# Fitting a minibinder to an Alteromonas STAS/SEC14 protein

The binder covers a patch of loops and short helical stretches on a STAS/SEC14 domain-containing protein from Alteromonas, where nonpolar side chains lie among polar and acidic ones. All structures and effects described here come from computation, not from experiment.

Target sequence: MTRFIPHGEVRVHREGRILVLEGHGPWNVEALQHSTDKAQPILQELSGPWGVMASIYGEPIHVPDAEAHLIQLVKKDIENGRVGTSLIVEKSNSPSFATQHFSSIYQQAGDNVEVFNDTIAAKRWLINTIQLAQSNLEKCSRGKNDAVCNSNLYIF

Starting binder sequence: MPRPFRRSELEQLIAVLERRLPRFRRLARRAARNGGGDWREYRRYQREAKELEQMIERLRREAR

Here is the predicted structure of the unmutated complex.
């Protein structure tokens, strides 16, 4: 049995309202489709705001059509309640390149992204971000603040 | 499981990395010209260029 994640693989699991992604680059479109399929049942169980913790390993780069595809996937995720992403890059083959590459993709998608060195800080930030979005959603549900309901406050 | 990369996909990855590599070399040269003891910035950009070169070399070996 293989105990190593092969190149192009994304491991997916859930920790509360956090979708945990562990990816070994580089990636093609098929890798993104495979990780999306793995995430689908988890995301179907989540109503309201959620976040992503992405840990990056290997060569942190996508084939160009995969990069374009990822931007669209993250845009769809944001429409479906994704309110932030913690990015951990220290174990990749090029942390500086990984930071630039992923931050560019997530920012183009309109994602709220923050870079961390460790999972404890990454999770703490995500929990706070999700809690803020939940509070704003509660205000919208009760109809008490139309300004909140008319903006993408879940992103901010 | 994701499929193995096709040779064309490896070539695309190499091309992207090669296109981005000159930026780091230019930033390193700029840091060196500006003087004033900006050695940490110069060394950072040189290290980043080296990391990209190593990734390109690995991908070329895989494409062979």
């Amino acid at each position: 049995m293989t105990r190593f994640i092969p190149h192009g693989e994304v491991r997916v699991h859930r920790e509360g309202r956090i979708l945990v992604l562990e990816g070994h680059g580089p990636w093609n479109v098929e890798a993104l489709q495979h990780s999306t399929d793995k995430a689908q049942p988890i995301l179907q169980e989540l109503s309201g705001p959620w976040g992503v913790m992405a840990s990056i390993y290997g060569e942190p780069i996508h084939v160009p059509d995969a990069e374009a595809h990822l931007i669209q996937l993250v845009k769809k995720d944001i429409e479906n309640g994704r309110v932030g992403t913690s990015l951990i890059v220290e174990k990749s083959n090029s942390p500086s390149f990984a930071t630039q590459h992923f931050s560019s993709i997530y920012q183009q998608a309109g994602d709220n992204v923050e870079v961390f060195n460790d999972t404890i800080a990454a999770k703490r930030w995500l929990i706070n971000t999700i809690q803020l979005a939940q509070s704003n959603l509660e205000k919208c549900s009760r109809g008490k603040n139309d300004a909140v309901c008319n903006s993408n406050l879940y992103i901010f | 499981m994701p499929r193995p990369f096709r040779r064309s996909e490896l070539e695309q990855l190499i091309a992207v990395l090669e296109r981005r590599l000159p930026r780091f070399r230019r930033l390193a040269r700029r840091a060196a010209r500006n003087g004033g003891g900006d050695w940490r910035e110069y060394r950072r950009y040189q290290r980043e260029a080296k990391e990209l070169e190593q990734m390109i070399e690995r991908l070329r070996r895989e494409a062979r």

The 64-residue binder has an opening loop and two helices. Its loop reaches target Pro26 through Ala31, its first helix lies along target Ile61 through Pro64 and Phe97, and its second meets target Glu59, Pro60 and Ser94 through Phe97. Every replacement is in the binder, and each variant is made from and compared with the running best, initially the starting design.

## Lysine in place of Glu9, methionine in place of Leu13, valine in place of Glu51

Problem: What happens when both helices change?

Solution: The predicted effect is strongly negative. Originally, Glu9 and Leu13 rest against target Val63, and Glu51 hydrogen-bonds to target Ser94. The variant cannot be placed reliably on the target, and no single replacement can be blamed.

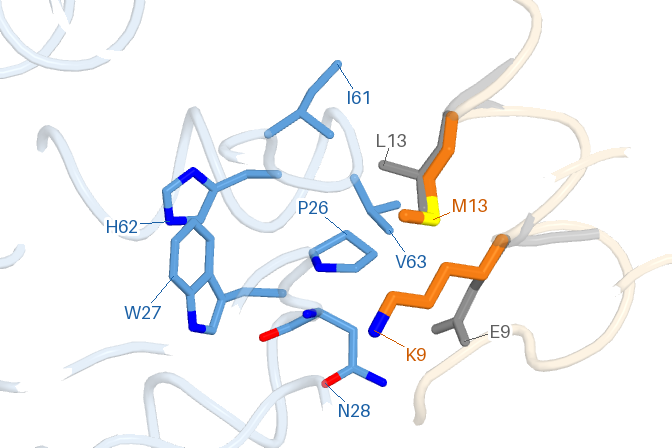
Methionine in place of Leu13 and lysine in place of Glu9 are overlaid on the earlier pose near target Pro26, Asn28 and Val63, with old side chains gray, new ones orange and target residues blue. In every panel, a dashed line is a polar contact in that particular model; the discussion ignores those that don't recur across predictions.

## Asparagine in place of Met1, methionine in place of Gln12, tryptophan in place of Leu13

Problem: How does a bulkier first helix fare?

Solution: This variant is far less likely to bind, by the model. Trp13 keeps leucine's partners, target Pro26 and Ile61 through Val63, and adds a backbone hydrogen bond to target Trp27. Position 12 moves from target Pro64 to Val63, while Asn1 has no lasting contact. The binder shifts and its Arg3 loses a salt bridge to target Glu30, perhaps because tryptophan needs more room.

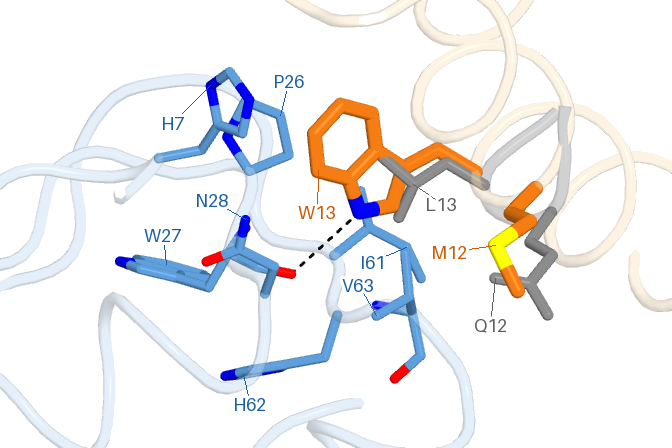
Tryptophan in place of Leu13 and methionine in place of Gln12 appear near target Pro26, Trp27 and Val63.

## Tryptophan in place of Leu17, phenylalanine in place of Leu52, lysine in place of Met55

Problem: What do two rings and a positive charge bring?

Solution: They have a large negative predicted effect. Both rings keep leucine's contact with target Phe97. Lys55 forms a salt bridge with target Glu59 but gives up methionine's packing against target Pro60, and binder Arg58 loses its own bridge to Glu59. Lysine may simply displace an existing charge partner while sacrificing nonpolar contact.

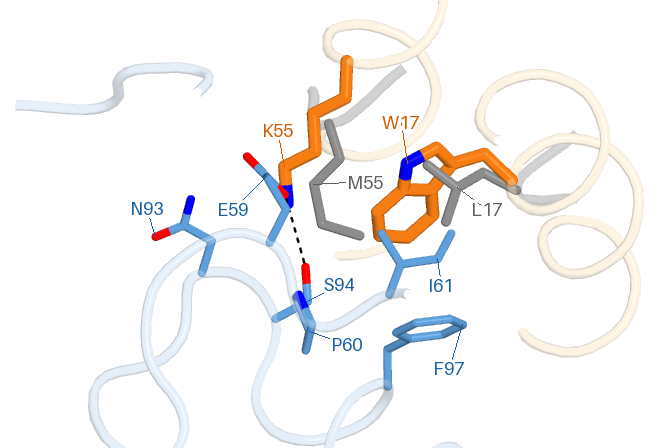
Lysine in place of Met55 and tryptophan in place of Leu17 appear near target Glu59, Ile61 and Phe97.

## Valine in place of Leu13

Problem: Does shortening this first-helix side chain matter?

Solution: The predicted effect is neutral. Valine no longer reaches target Pro26 or His62 but still touches Ile61 and Val63, suggesting that this nonpolar pair is contact enough.

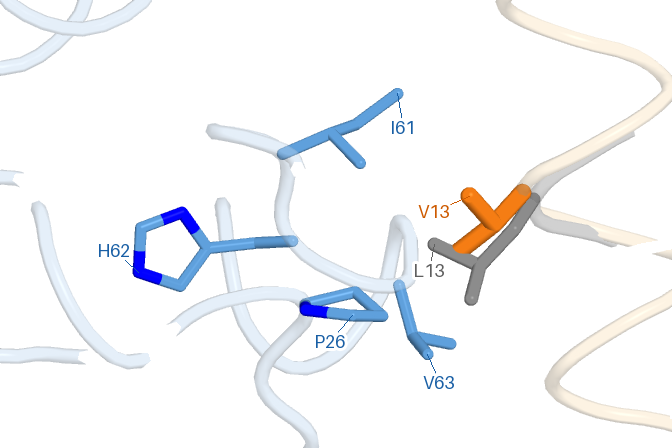
Valine in place of Leu13 appears with target Pro26, Ile61, His62 and Val63.

## Aspartate in place of Pro2

Problem: How does an acid in the opening loop fare?

Solution: By the model, the binder is about as likely to bind. Proline leans on target Ala31, whereas aspartate finds no regular partner, so that contact seems dispensable.

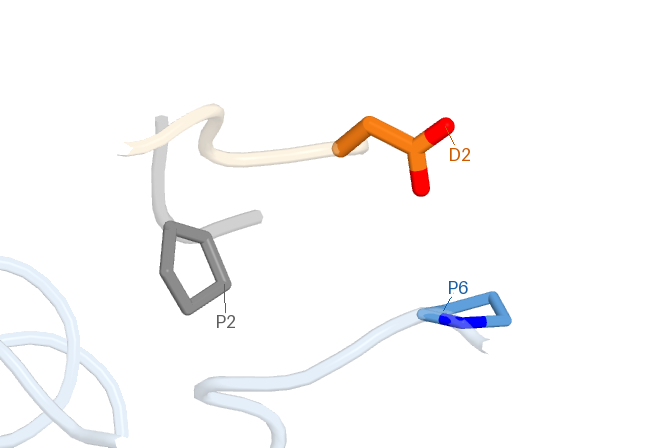
Aspartate in place of Pro2 appears near target Pro6, with the old binder overlaid on the new pose.

## Methionine in place of Leu13, proline in place of Glu48, arginine in place of Met55

Problem: What follows from these three helical replacements?

Solution: Binding becomes much less likely, by the model, and no dependable pose emerges. Glu48 originally hydrogen-bonds to target Ser96. Proline could distort the second helix, and arginine puts charge where methionine meets target Pro60, but neither explanation is tested alone.

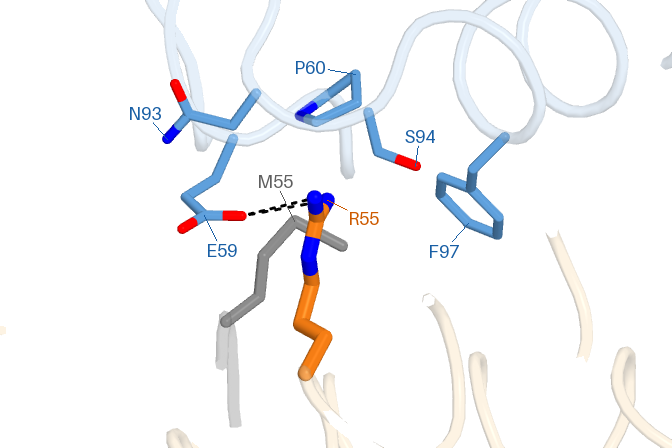
Arginine in place of Met55 appears near target Glu59, Pro60 and Ser94.

## Leucine in place of Phe24, alanine in place of Glu48, phenylalanine in place of Leu52

Problem: What comes of trimming two side chains and enlarging another?

Solution: Little changes in the prediction. Leu24 loses a faint contact with target Gln100, and Phe52 stays against target Phe97. Ala48 cannot hydrogen-bond to target Ser96, but binder Glu51 now bonds to that serine's backbone, possibly compensating.

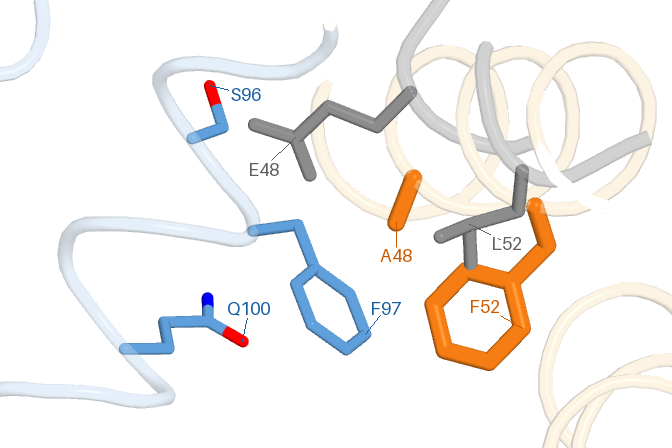
Alanine in place of Glu48 and phenylalanine in place of Leu52 appear with target Ser96, Phe97 and Gln100.

## Serine in place of Met1, phenylalanine in place of Val16, isoleucine in place of Leu52

Problem: How does reshaping nonpolar side chains affect the design?

Solution: The predicted effect is negative. Phe16 and Ile52 keep the old partners, target Ile61 and Phe97 respectively, and Ser1 stays free. In the loop, binder Arg3 loses target Glu30 and binder Phe5 loses target Val63. These contacts do not reveal which replacement is responsible.

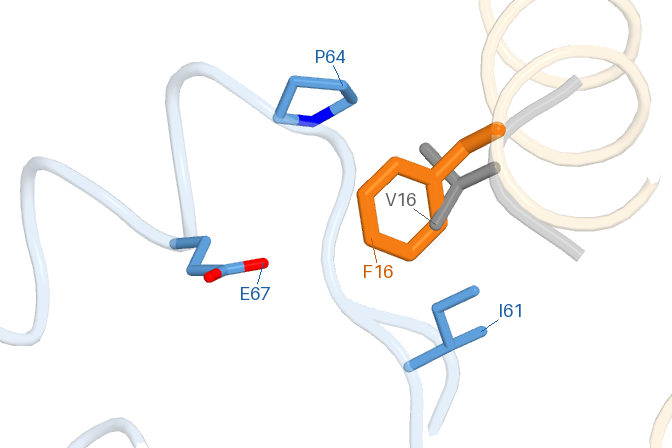
Phenylalanine in place of Val16 appears with target Ile61, Pro64 and Glu67.

## Serine in place of Met1, aspartate in place of Pro2, valine in place of Leu13

Problem: What happens when these earlier replacements are combined?

Solution: The predicted effect is again neutral. Ser1 and Asp2 have no persistent partners, Val13 retains target Ile61 and Val63, and binder Glu9 gains a hydrogen bond to target Asn28. The chain's tip appears to contribute little.

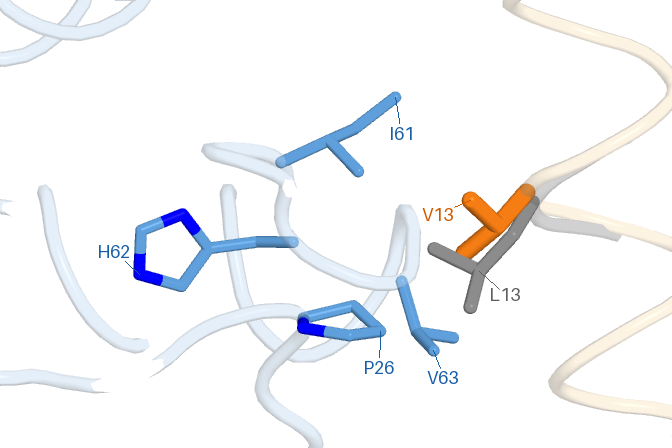
Valine in place of Leu13 appears beside target Pro26, Ile61, His62 and Val63.

## Serine in place of Pro2, valine in place of Arg3, lysine in place of Arg20

Problem: What does exchanging two arginines and a proline do?

Solution: The model finds binding about equally likely. Ser2 leaves target Ala31, and Lys20 stays against target Phe97. Val3 trades the salt bridge with target Glu30 for packing against Glu30 and Ala31, so that charge pair seems optional.

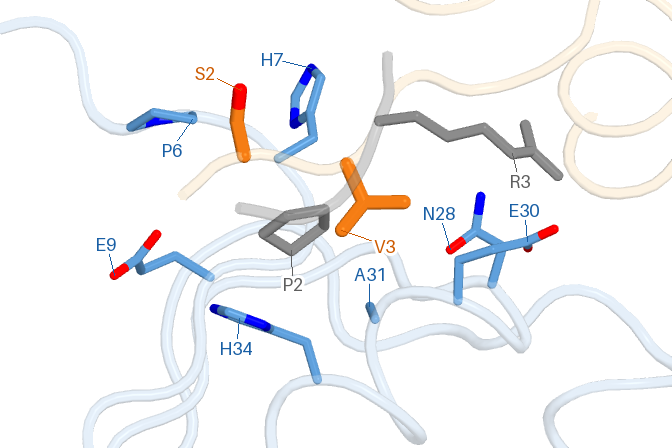
Valine in place of Arg3 and serine in place of Pro2 appear near target Pro6, Glu30 and Ala31.

## Tyrosine in place of Glu9, tryptophan in place of Arg20, leucine in place of Phe24

Problem: How does this rearrangement of rings along the first helix fare?

Solution: The variant is less likely to bind, by the model. Tyr9 extends beyond target Val63 to Pro64 and Asp65, Trp20 spreads from target Phe97 to Ser96 and Gln100, and Leu24 only grazes the surface. The binder shifts, separating its Leu13 from target Pro26 and its Arg3 from target Glu30. The new rings may gain contacts at the expense of overall fit.

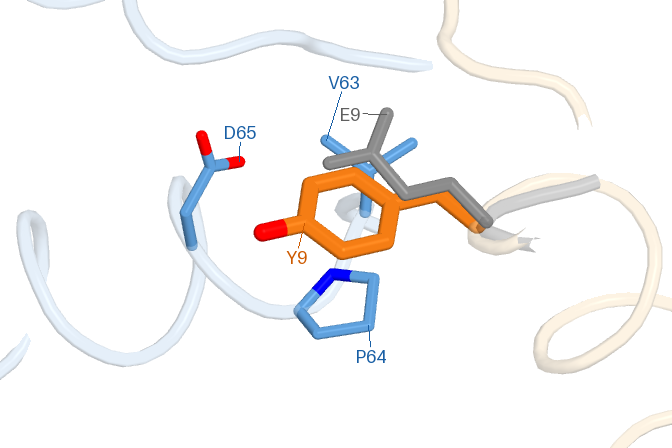
Tyrosine in place of Glu9 appears with target Val63, Pro64 and Asp65, with the old binder overlaid on the new pose.

## Arginine in place of Glu9

Problem: What does reversing one first-helix charge do?

Solution: The predicted effect is severely negative, leaving no trustworthy pose. Glutamate rests on target Val63 and in some variants hydrogen-bonds to target Asn28. Since lysine and tyrosine also appear here in poorer variants, the site may need glutamate's modest size or its ability to accept hydrogen bonds.

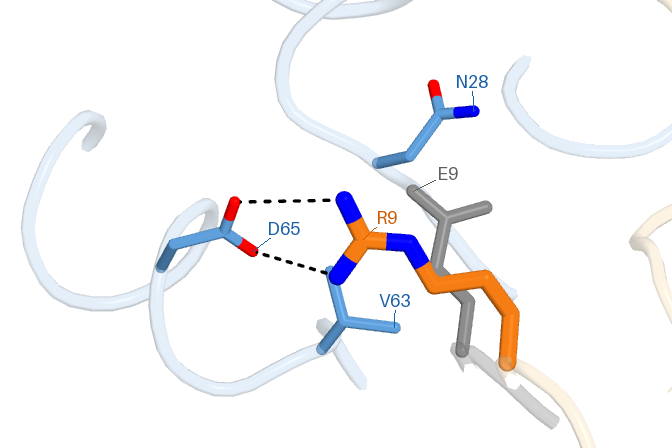
Arginine in place of Glu9 appears near target Asn28, Val63 and Asp65.

## Alanine in place of Pro22

Problem: Does removing a proline from the first helix matter?

Solution: The predicted effect is positive, and this variant becomes the running best. Neither residue has a lasting target contact. Alanine restores the backbone hydrogen-bond donor that proline lacks, so it plausibly steadies the helix. Elsewhere, binder Glu48 gains a hydrogen bond to target Gln100, and binder Glu51 one to the backbone of target Ser96.

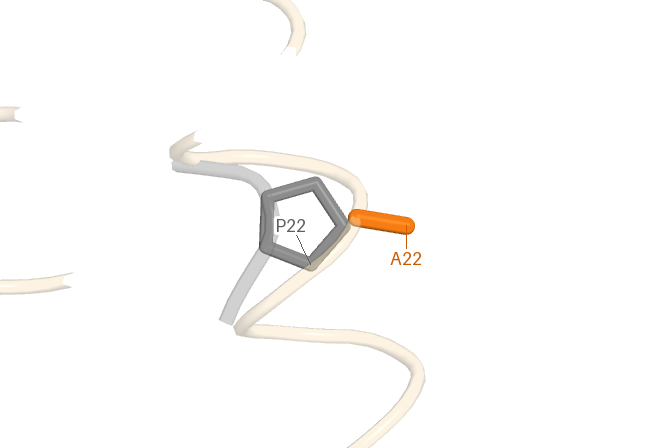
Alanine in place of Pro22 is shown, with no target residue close enough to draw.

## Isoleucine in place of Arg3, leucine in place of Phe5, leucine in place of Trp39

Problem: With Ala22 present, how do three aliphatic side chains fare?

Solution: Binding is more likely, by the model, and all three enter the running best. Arg3 by now only brushes the target, whereas Ile3 nestles against target Gly8, Glu30, Ala31 and His34 and forms a backbone hydrogen bond with target His7. Leu5 keeps target Pro26 through Asn28 and adds His7 and Val63. Position 39, in the second helix, remains out of contact. A snugger loop may explain the gain, though the replacements are not tested separately.

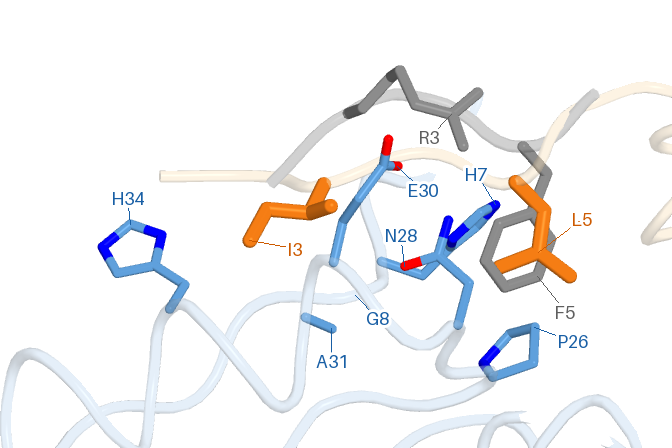
Leucine in place of Phe5 and isoleucine in place of Arg3 appear near target His7, Pro26, Asn28 and Ala31.

## Phenylalanine in place of Leu59

Problem: What does a ring late in the second helix do?

Solution: Its predicted effect is negligible, so the running best keeps leucine. Phenylalanine turns glancing contacts into packing against target Pro26, Glu59 and Ile61. However, binder Leu5 loses target Val63 and binder Arg58 loses target Asn93, which may offset the gain.

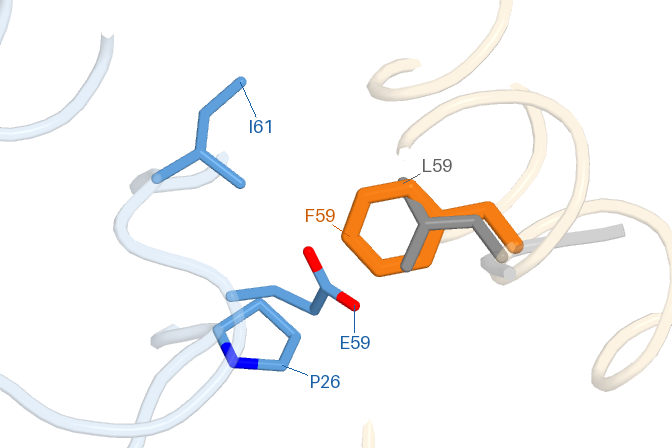
Phenylalanine in place of Leu59 appears with target Pro26, Glu59 and Ile61.

## Aspartate in place of Pro2, leucine in place of Glu48, threonine in place of Leu52

Problem: What comes of changing polarity in the loop and second helix?

Solution: Together these have a positive predicted effect and join the running best. Asp2 gives up proline's contact with target Pro6, and binder Ile3 loses its bond to target His7. Leu48 packs against target Ser96 and Gln100, where glutamate made hydrogen bonds, and Thr52 stays on target Phe97. Binder Arg20 gains a salt bridge to target Glu67 and a hydrogen bond to target His101. The helices may seat better, but no one replacement can take the credit.

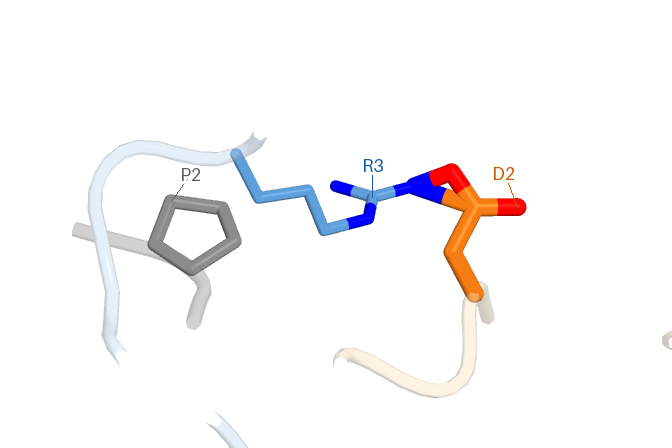
Aspartate in place of Pro2 appears near target Arg3, with the old binder overlaid on the new pose.

## What the target wants from a binder

The best design overall carries Asp2, Ile3, Leu5, Ala22, Leu39, Leu48 and Thr52. By the model, it is far more likely to bind than the starting design, and its interface is confidently predicted.

Final binder sequence: MDIPLRRSELEQLIAVLERRLARFRRLARRAARNGGGDLREYRRYQRLAKETEQMIERLRREAR

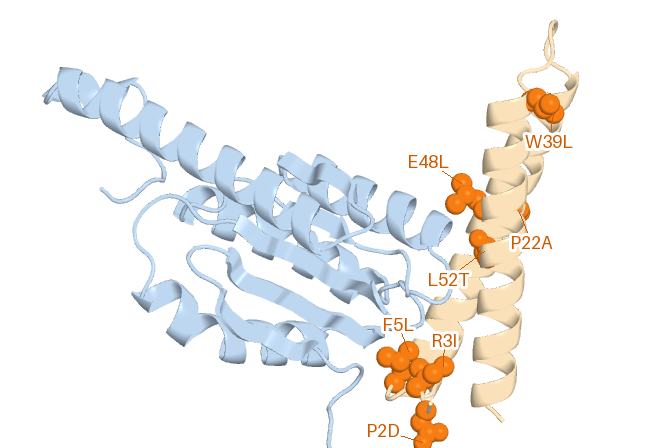
The final complex shows the target in pale blue and the binder in pale orange, with side chains that differ from the start as orange spheres.

The predictions favor moderately sized nonpolar side chains at the center: binder Leu5 on target Pro26, Leu13 (or valine) on target Ile61 and Val63, Leu17 on target Ile61 and Phe97, and Met55 across target Pro60, Ile61 and Phe97. Binder Leu48 and Thr52 suit the surface from target Ser96 to Gln100, although both positions tolerate other residues.

Around that center, they favor polar partners: binder Glu9 for target Asn28, Glu51 for the target backbone at Ser96 and Phe97, and arginines at binder positions 6, 20 and 58 for target Glu30, Glu67 and Glu59, respectively.

The clearest things to avoid are arginine at binder position 9 and proline at 22. On weaker evidence from combined replacements, the predictions also disfavor tryptophan at 13, 17 or 20, phenylalanine at 16, proline at 48 and positive charge at 55.